Scientist: The target is a GNAT-like C-terminal domain-containing protein from Actinopolymorpha pittospori, possibly just one domain of it. The site spans helices, strands and loops, and takes in the end of the chain.

The target sequence is: MGAEMEWSRQVTGISGLDATWGMPRVFRGVTYRLGRLAFDRQRPRSGPPDHPILPLGHSGLNTHVPSDGGPLEPAACDNSFSTALEFFPNRFPEQVVAFGCHSWLMDEQLATYLPKTSNILRFQGRFETFTDREQADWAPLENLFHRRYEGKNVSTELLDELPQDSTLQRAIVRHLRGGGHWYNQTGWILI

The starting design, a 64-residue minibinder, is: SPILDDRLRMRQNFLRVFEGQYARIAADIKSAQDIKTLPQLAVLISKPEAKIAELKQMIAEEQQ

How do they meet?

Colleague: Mostly through the binder's first helix, which lies across hydrophobic target residues such as Phe81, Leu85 and Ile191, with charged Asp78, Glu86 and Arg122 around them. The second helix reaches Ile191. Every structure and effect I describe comes from a computed prediction, not a measurement.

Scientist: Each trial changes the parent sequence, meaning the best binder so far. How does p.Pro48Thr compare with it in affinity?

Colleague: It is predicted to match the parent closely. Position 48 is in the binder's second helix, and neither proline nor threonine makes a steady target contact there. The replacement is not kept.

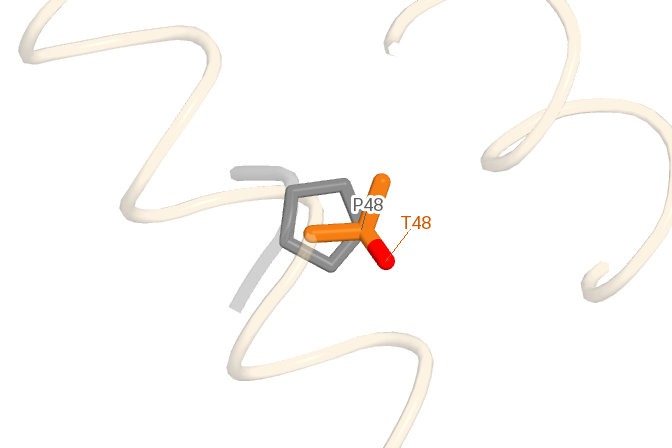
The p.Pro48Thr replacement, with no target residue near enough to draw; close-ups show old side chains in gray, new ones in orange and target residues in blue. In every panel, a dashed line is a polar contact in that particular model; some don't hold up in repeat predictions, and the text doesn't count them.

Scientist: Is p.Val17Pro expected to enhance or reduce affinity?

Colleague: It is expected to reduce it. In the first helix, Val17 rests against the target's Ser82, Leu85 and Glu86. Proline loses Ser82, and the binder's Phe18 and Gln21 both lose Leu85. Proline cannot donate a backbone hydrogen bond, so it probably distorts this stretch of helix.

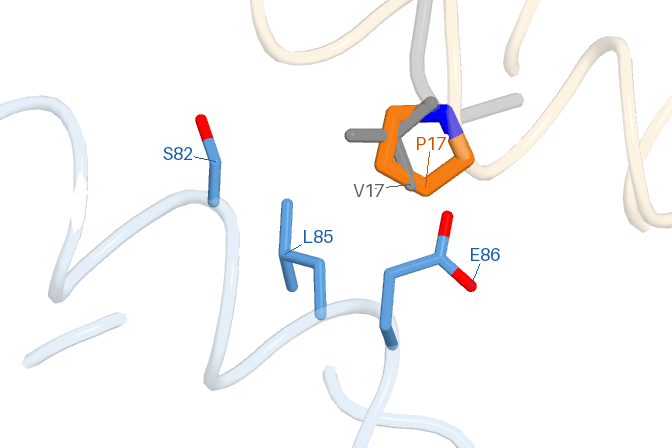
The p.Val17Pro replacement beside target Ser82, Leu85 and Glu86.

Scientist: Will p.Val17Ile with p.Lys51Trp bind the target worse?

Colleague: Yes, far worse in the prediction. Ile17 keeps Ser82 and Glu86 but loses Leu85. Lys51 lies against the target's Ile191 and hydrogen-bonds to its backbone, whereas tryptophan settles on Gln95 and Val96. The binder shifts, and its Met10 leaves the target's Arg126. Added bulk may be responsible, but I cannot assign it to either replacement.

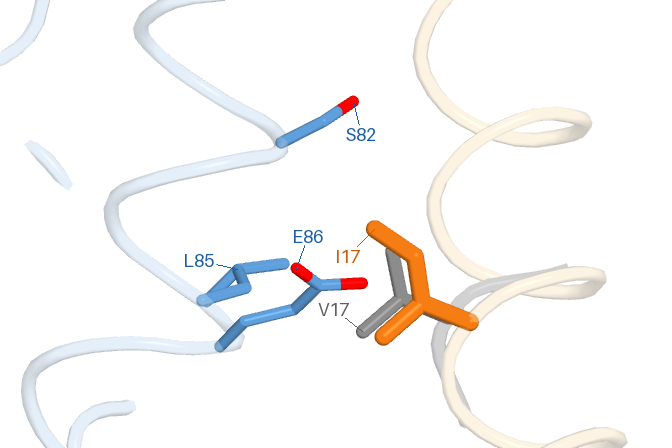
The p.Val17Ile replacement beside target Ser82, Leu85 and Glu86.

Scientist: Could p.Pro2Val with p.Asp6Phe cost the binder some of its grip?

Colleague: Yes, the predicted grip loosens greatly. In the parent, Pro2 touches the target's Arg122 and Asp6 forms a salt bridge with it. The variant cannot be placed with confidence, so its contacts are unknown. Losing the negative charge is a plausible cause, though two residues change at once.

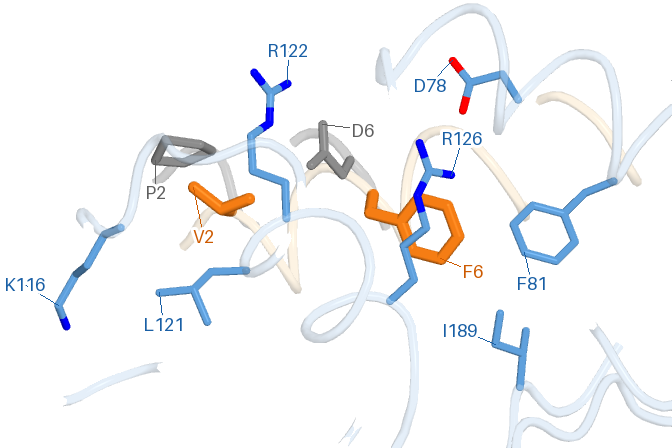
The p.Pro2Val and p.Asp6Phe variant laid onto the parent's pose, near target residues including Leu121, Arg122 and Arg126.

Scientist: How does p.Asp6Tyr alone compare with the parent?

Colleague: It falls far short in predicted affinity. The salt bridge to Arg122 is gone, and the binder sits differently, with Tyr6 along the target's His51 to Pro55 and hydrogen-bonded to His51. Those new contacts do not make up the loss, which suggests Asp6 helps set the original arrangement.

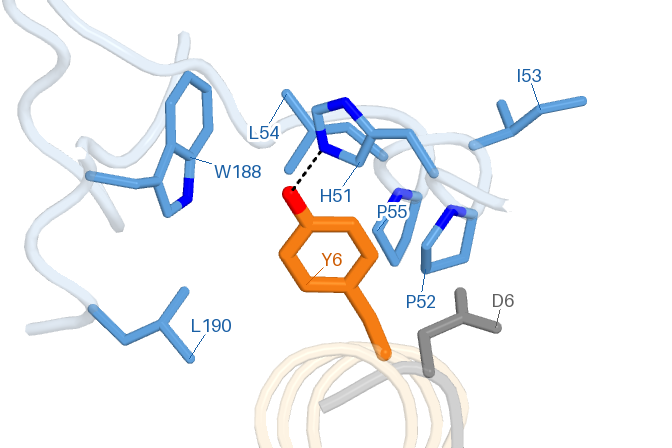
The p.Asp6Tyr replacement, with the old binder laid onto the new pose, near target His51 to Pro55, Trp188 and Leu190.

Scientist: Should p.Arg11Tyr enhance affinity or reduce it?

Colleague: It is expected to enhance it. Arg11, in the first helix, hydrogen-bonds to the backbone of the target's Leu190. Tyrosine does too, and also lies against that leucine, as suits an aromatic ring. The binder's Arg7, Met10 and Phe14 gain contacts with Arg126, Phe81 and Ile189 respectively, while its Lys51 lets go of Ile191. A snugger first helix seems to outweigh that loss. This becomes the parent sequence.

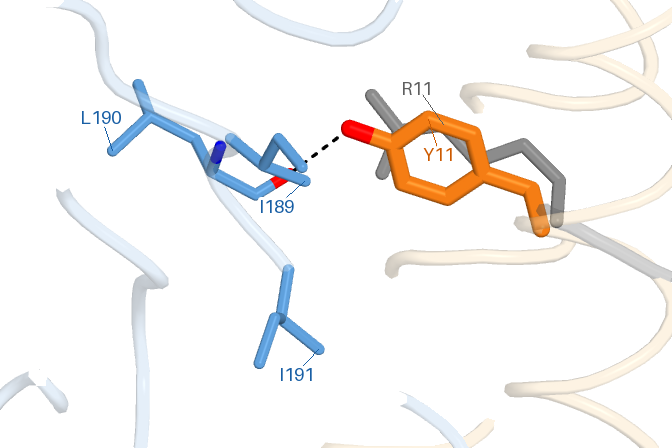
The p.Arg11Tyr replacement beside target Ile189, Leu190 and Ile191.

Scientist: Is the p.Phe14Leu variant going to bind worse?

Colleague: Yes, it is predicted to bind far worse. Phe14 fits among the target's Phe81, Leu85, Phe99, Ile189 and Ile191. Leucine reaches only Leu85 and Ile191, and the binder also loses the packing of Met10 on Arg126 and Tyr11 on Leu190. Being hydrophobic is apparently not enough without the ring's size and shape.

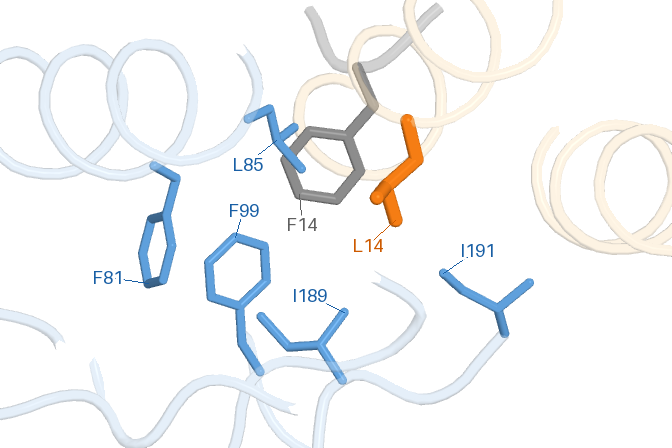
The p.Phe14Leu replacement among target Phe81, Leu85, Phe99, Ile189 and Ile191.

Scientist: Could p.Lys47Arg weaken the grip?

Colleague: No, the modelled grip stays about as before. Lys47, in the second helix, rests on the target's Ile191, and arginine, also long and positive, does the same. The parent is unchanged.

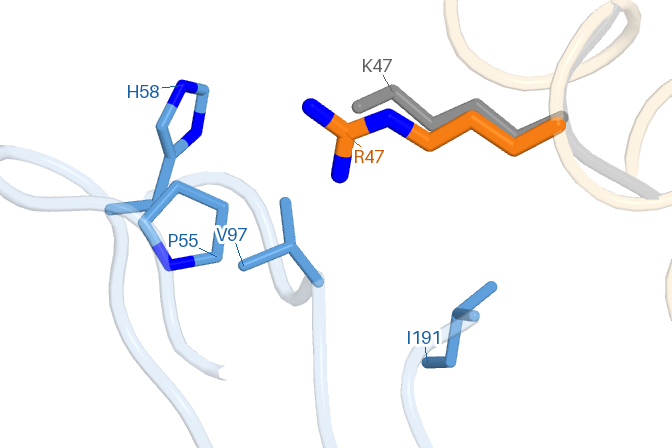
The p.Lys47Arg replacement near target Pro55, His58, Val97 and Ile191.

Scientist: Where does p.Gln40Glu stand against the parent?

Colleague: About level in predicted affinity. Gln40, in the second helix, only grazes the target's Gln95, and glutamate has no lasting contact. The binder's Arg9 gains packing against Asp78, to no evident benefit. There seems little to lose at position 40, and the parent stays.

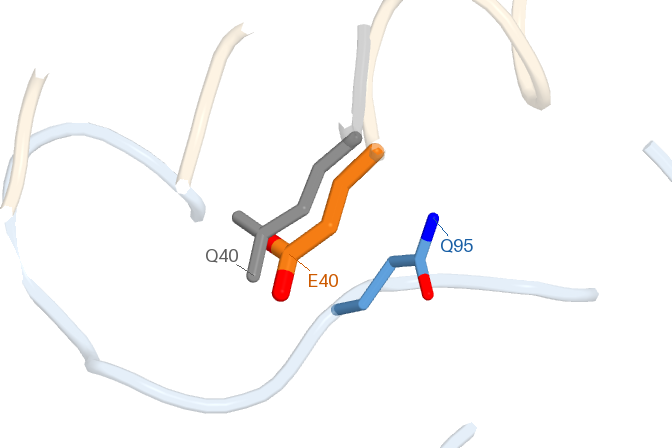
The p.Gln40Glu replacement near target Gln95.

Scientist: Is p.Arg7Lys expected to raise or lower affinity?

Colleague: It is expected to do neither. Arg7 hydrogen-bonds to the backbone of the target's Gly125 and Phe127 and lies against Arg126. Lysine keeps only the Arg126 contact, while the binder's Arg9 again packs against Asp78. Those hydrogen bonds look dispensable in this setting, but with no gain, Arg7 stays.

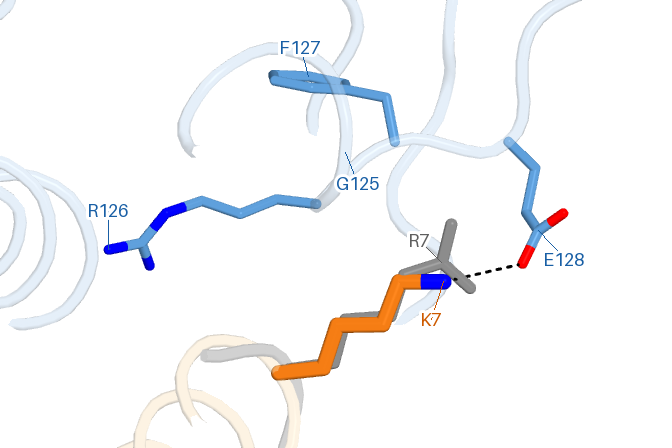
The p.Arg7Lys replacement beside target Gly125, Arg126, Phe127 and Glu128.

Scientist: Will p.Gln40Glu and p.Lys47Arg together bind worse?

Colleague: No, about equally, by prediction. Glu40 brushes the target's Gln95 much as glutamine does, and Arg47 takes over lysine's contact with Ile191. The pair is as neutral as its parts and is not kept.

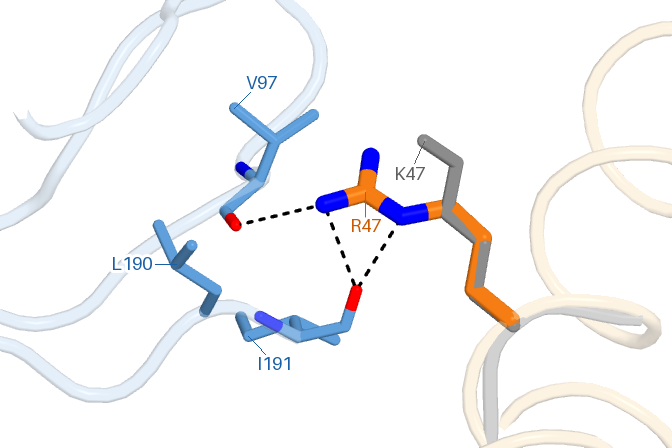
The p.Lys47Arg replacement in the double variant, near target Val97, Leu190 and Ile191.

Scientist: Could p.Asp6Ile cost some grip?

Colleague: Yes, the predicted grip is far looser. Isoleucine cannot form the salt bridge with the target's Arg122, and no reliable binding arrangement emerges. Phenylalanine, tyrosine and isoleucine all put a larger, uncharged group here, so I infer that a small acidic residue suits this positive patch.

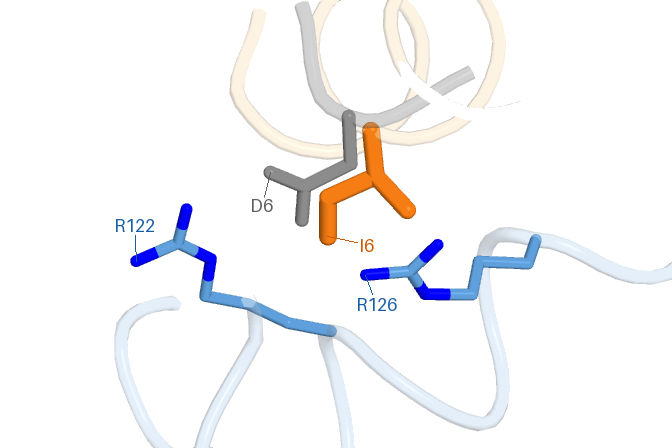
The p.Asp6Ile variant laid onto the parent's pose, near target Arg122 and Arg126.

Scientist: How does p.Phe14Glu compare in affinity?

Colleague: It is predicted to fall far short of the parent. The ring that sits among the target's Phe81, Leu85, Phe99, Ile189 and Ile191 is gone, and the binder's placement becomes uncertain. Burying a charge among those nonpolar side chains would probably be costly.

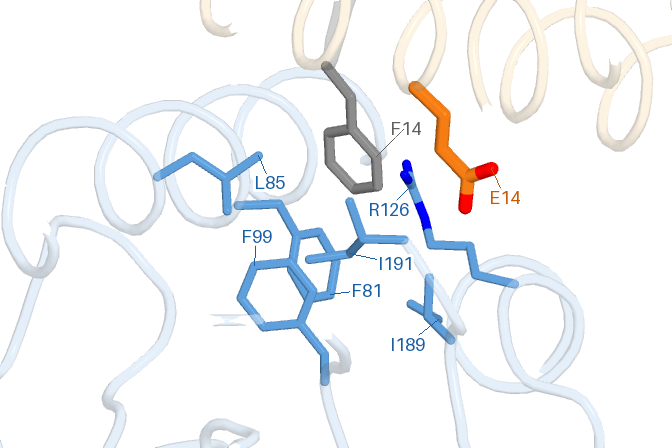
The p.Phe14Glu variant laid onto the parent's pose, near target Phe81, Leu85, Phe99, Arg126, Ile189 and Ile191.

Scientist: Is p.Lys47Arg with p.Pro48Thr expected to be enhancing or reducing?

Colleague: It is expected to be enhancing. Arg47 keeps lysine's contact with the target's Ile191 and adds a hydrogen bond to its backbone, while Thr48 lightly touches Ile191, where proline has no steady contact. The binder's Gln40 now packs against Gln95 and its Leu44 against Ile191, though Tyr11 loses its packing on Leu190 and Val17 leaves Ser82.

Each replacement is neutral alone, although p.Pro48Thr appears alone only before Tyr11 is introduced, so the credit goes to the pair. Removing proline may let the second helix settle where arginine can make its bond. Both enter the parent sequence.

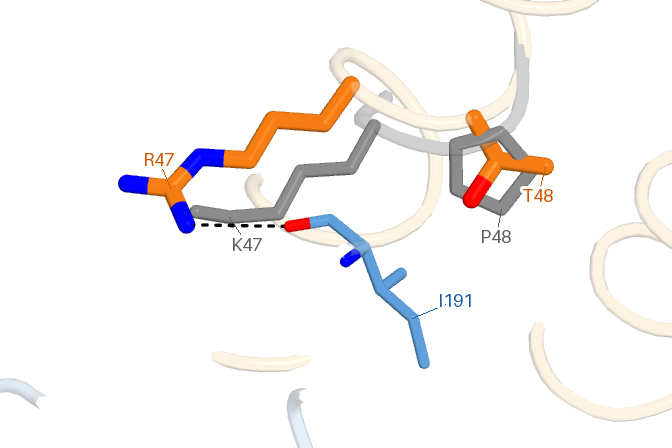
The p.Lys47Arg and p.Pro48Thr replacements beside target Ile191.

Scientist: Is p.Arg7Lys with p.Leu41Asn going to bind worse?

Colleague: Yes, far worse, as modelled. Lys7 again keeps the target's Arg126 but loses the bonds to Gly125 and Phe127, and Asn41 loses leucine's faint contact with Gln95. The binder's Ile3, Met10 and Gln40 come away from Arg122, Phe81 and Gln95 respectively, although Lys51 regains Ile191. Since p.Arg7Lys is tolerated in an earlier parent, I suspect Leu41 supports the binder's fold, but no variant isolates it.

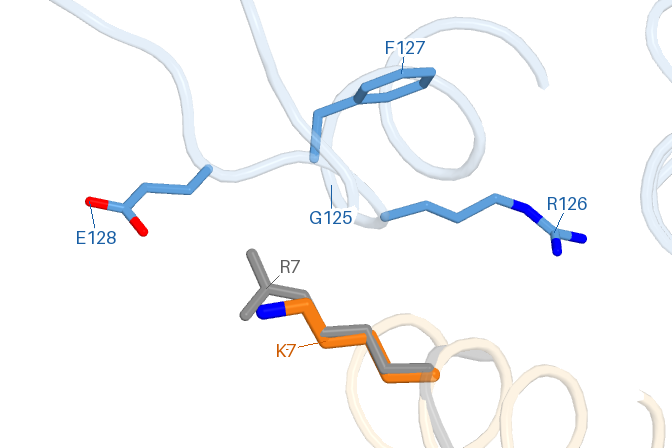
The p.Arg7Lys replacement in the double variant, beside target Gly125, Arg126, Phe127 and Glu128.

Scientist: Could p.Phe14Tyr loosen the grip?

Colleague: Yes, it is predicted to loosen. Tyrosine keeps phenylalanine's contacts with the target's Phe81, Leu85, Phe99 and Ile191, but the binder's Met10 loses Phe81. The ring still seems to fit, while the added hydroxyl may crowd the pocket or lack a polar partner. Phe14 stays.

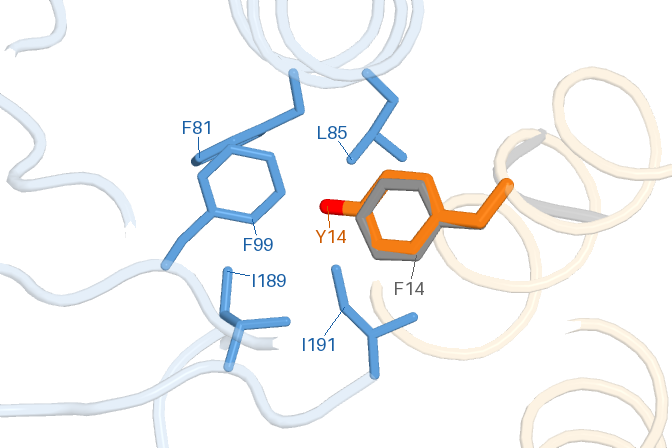
The p.Phe14Tyr replacement among target Phe81, Leu85, Phe99, Ile189 and Ile191.

Scientist: Which design is best overall?

Colleague: The one carrying p.Arg11Tyr, p.Lys47Arg and p.Pro48Thr. It is predicted to bind far better than the starting design, with a confidently modelled interface.

Its sequence is: SPILDDRLRMYQNFLRVFEGQYARIAADIKSAQDIKTLPQLAVLISRTEAKIAELKQMIAEEQQ

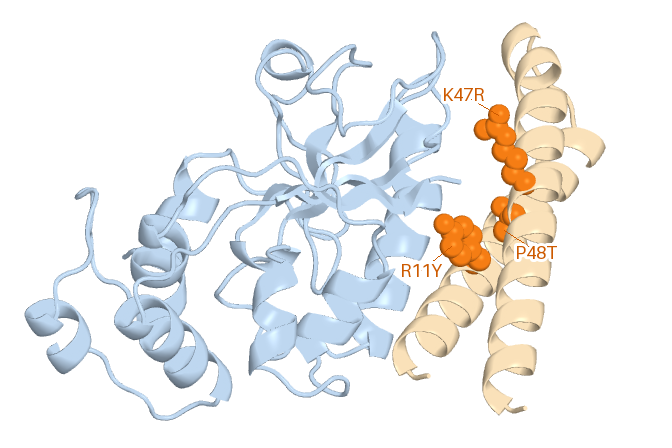
The final complex, with the target in pale blue, the binder in pale orange and the side chains that differ from the start as orange spheres.

Scientist: What does this target want from a binder?

Colleague: The predictions favor phenylalanine at binder position 14, among the target's Phe81, Leu85, Phe99 and Ile191, with hydrophobic Met10, Val17 and Phe18 around it. They favor aspartate at 6, facing Arg122, and tyrosine at 11, bonded to the backbone of Leu190. On the second helix, they favor Arg47 together with Thr48, engaging Ile191 alongside Leu44.

Binder position 7 accepts lysine in one setting, and position 40 accepts glutamate. The binder's Arg9 and Arg24 form salt bridges with Asp78 and Glu86, and its Gln21 bonds to the backbone of Leu85, but their importance is untested.

The predictions argue against bulky uncharged residues at 6, a smaller, charged or hydroxyl-bearing side chain at 14, and proline at 17. They also disfavor Ile17 with Trp51 and Lys7 with Asn41, without showing which member of each pair is responsible.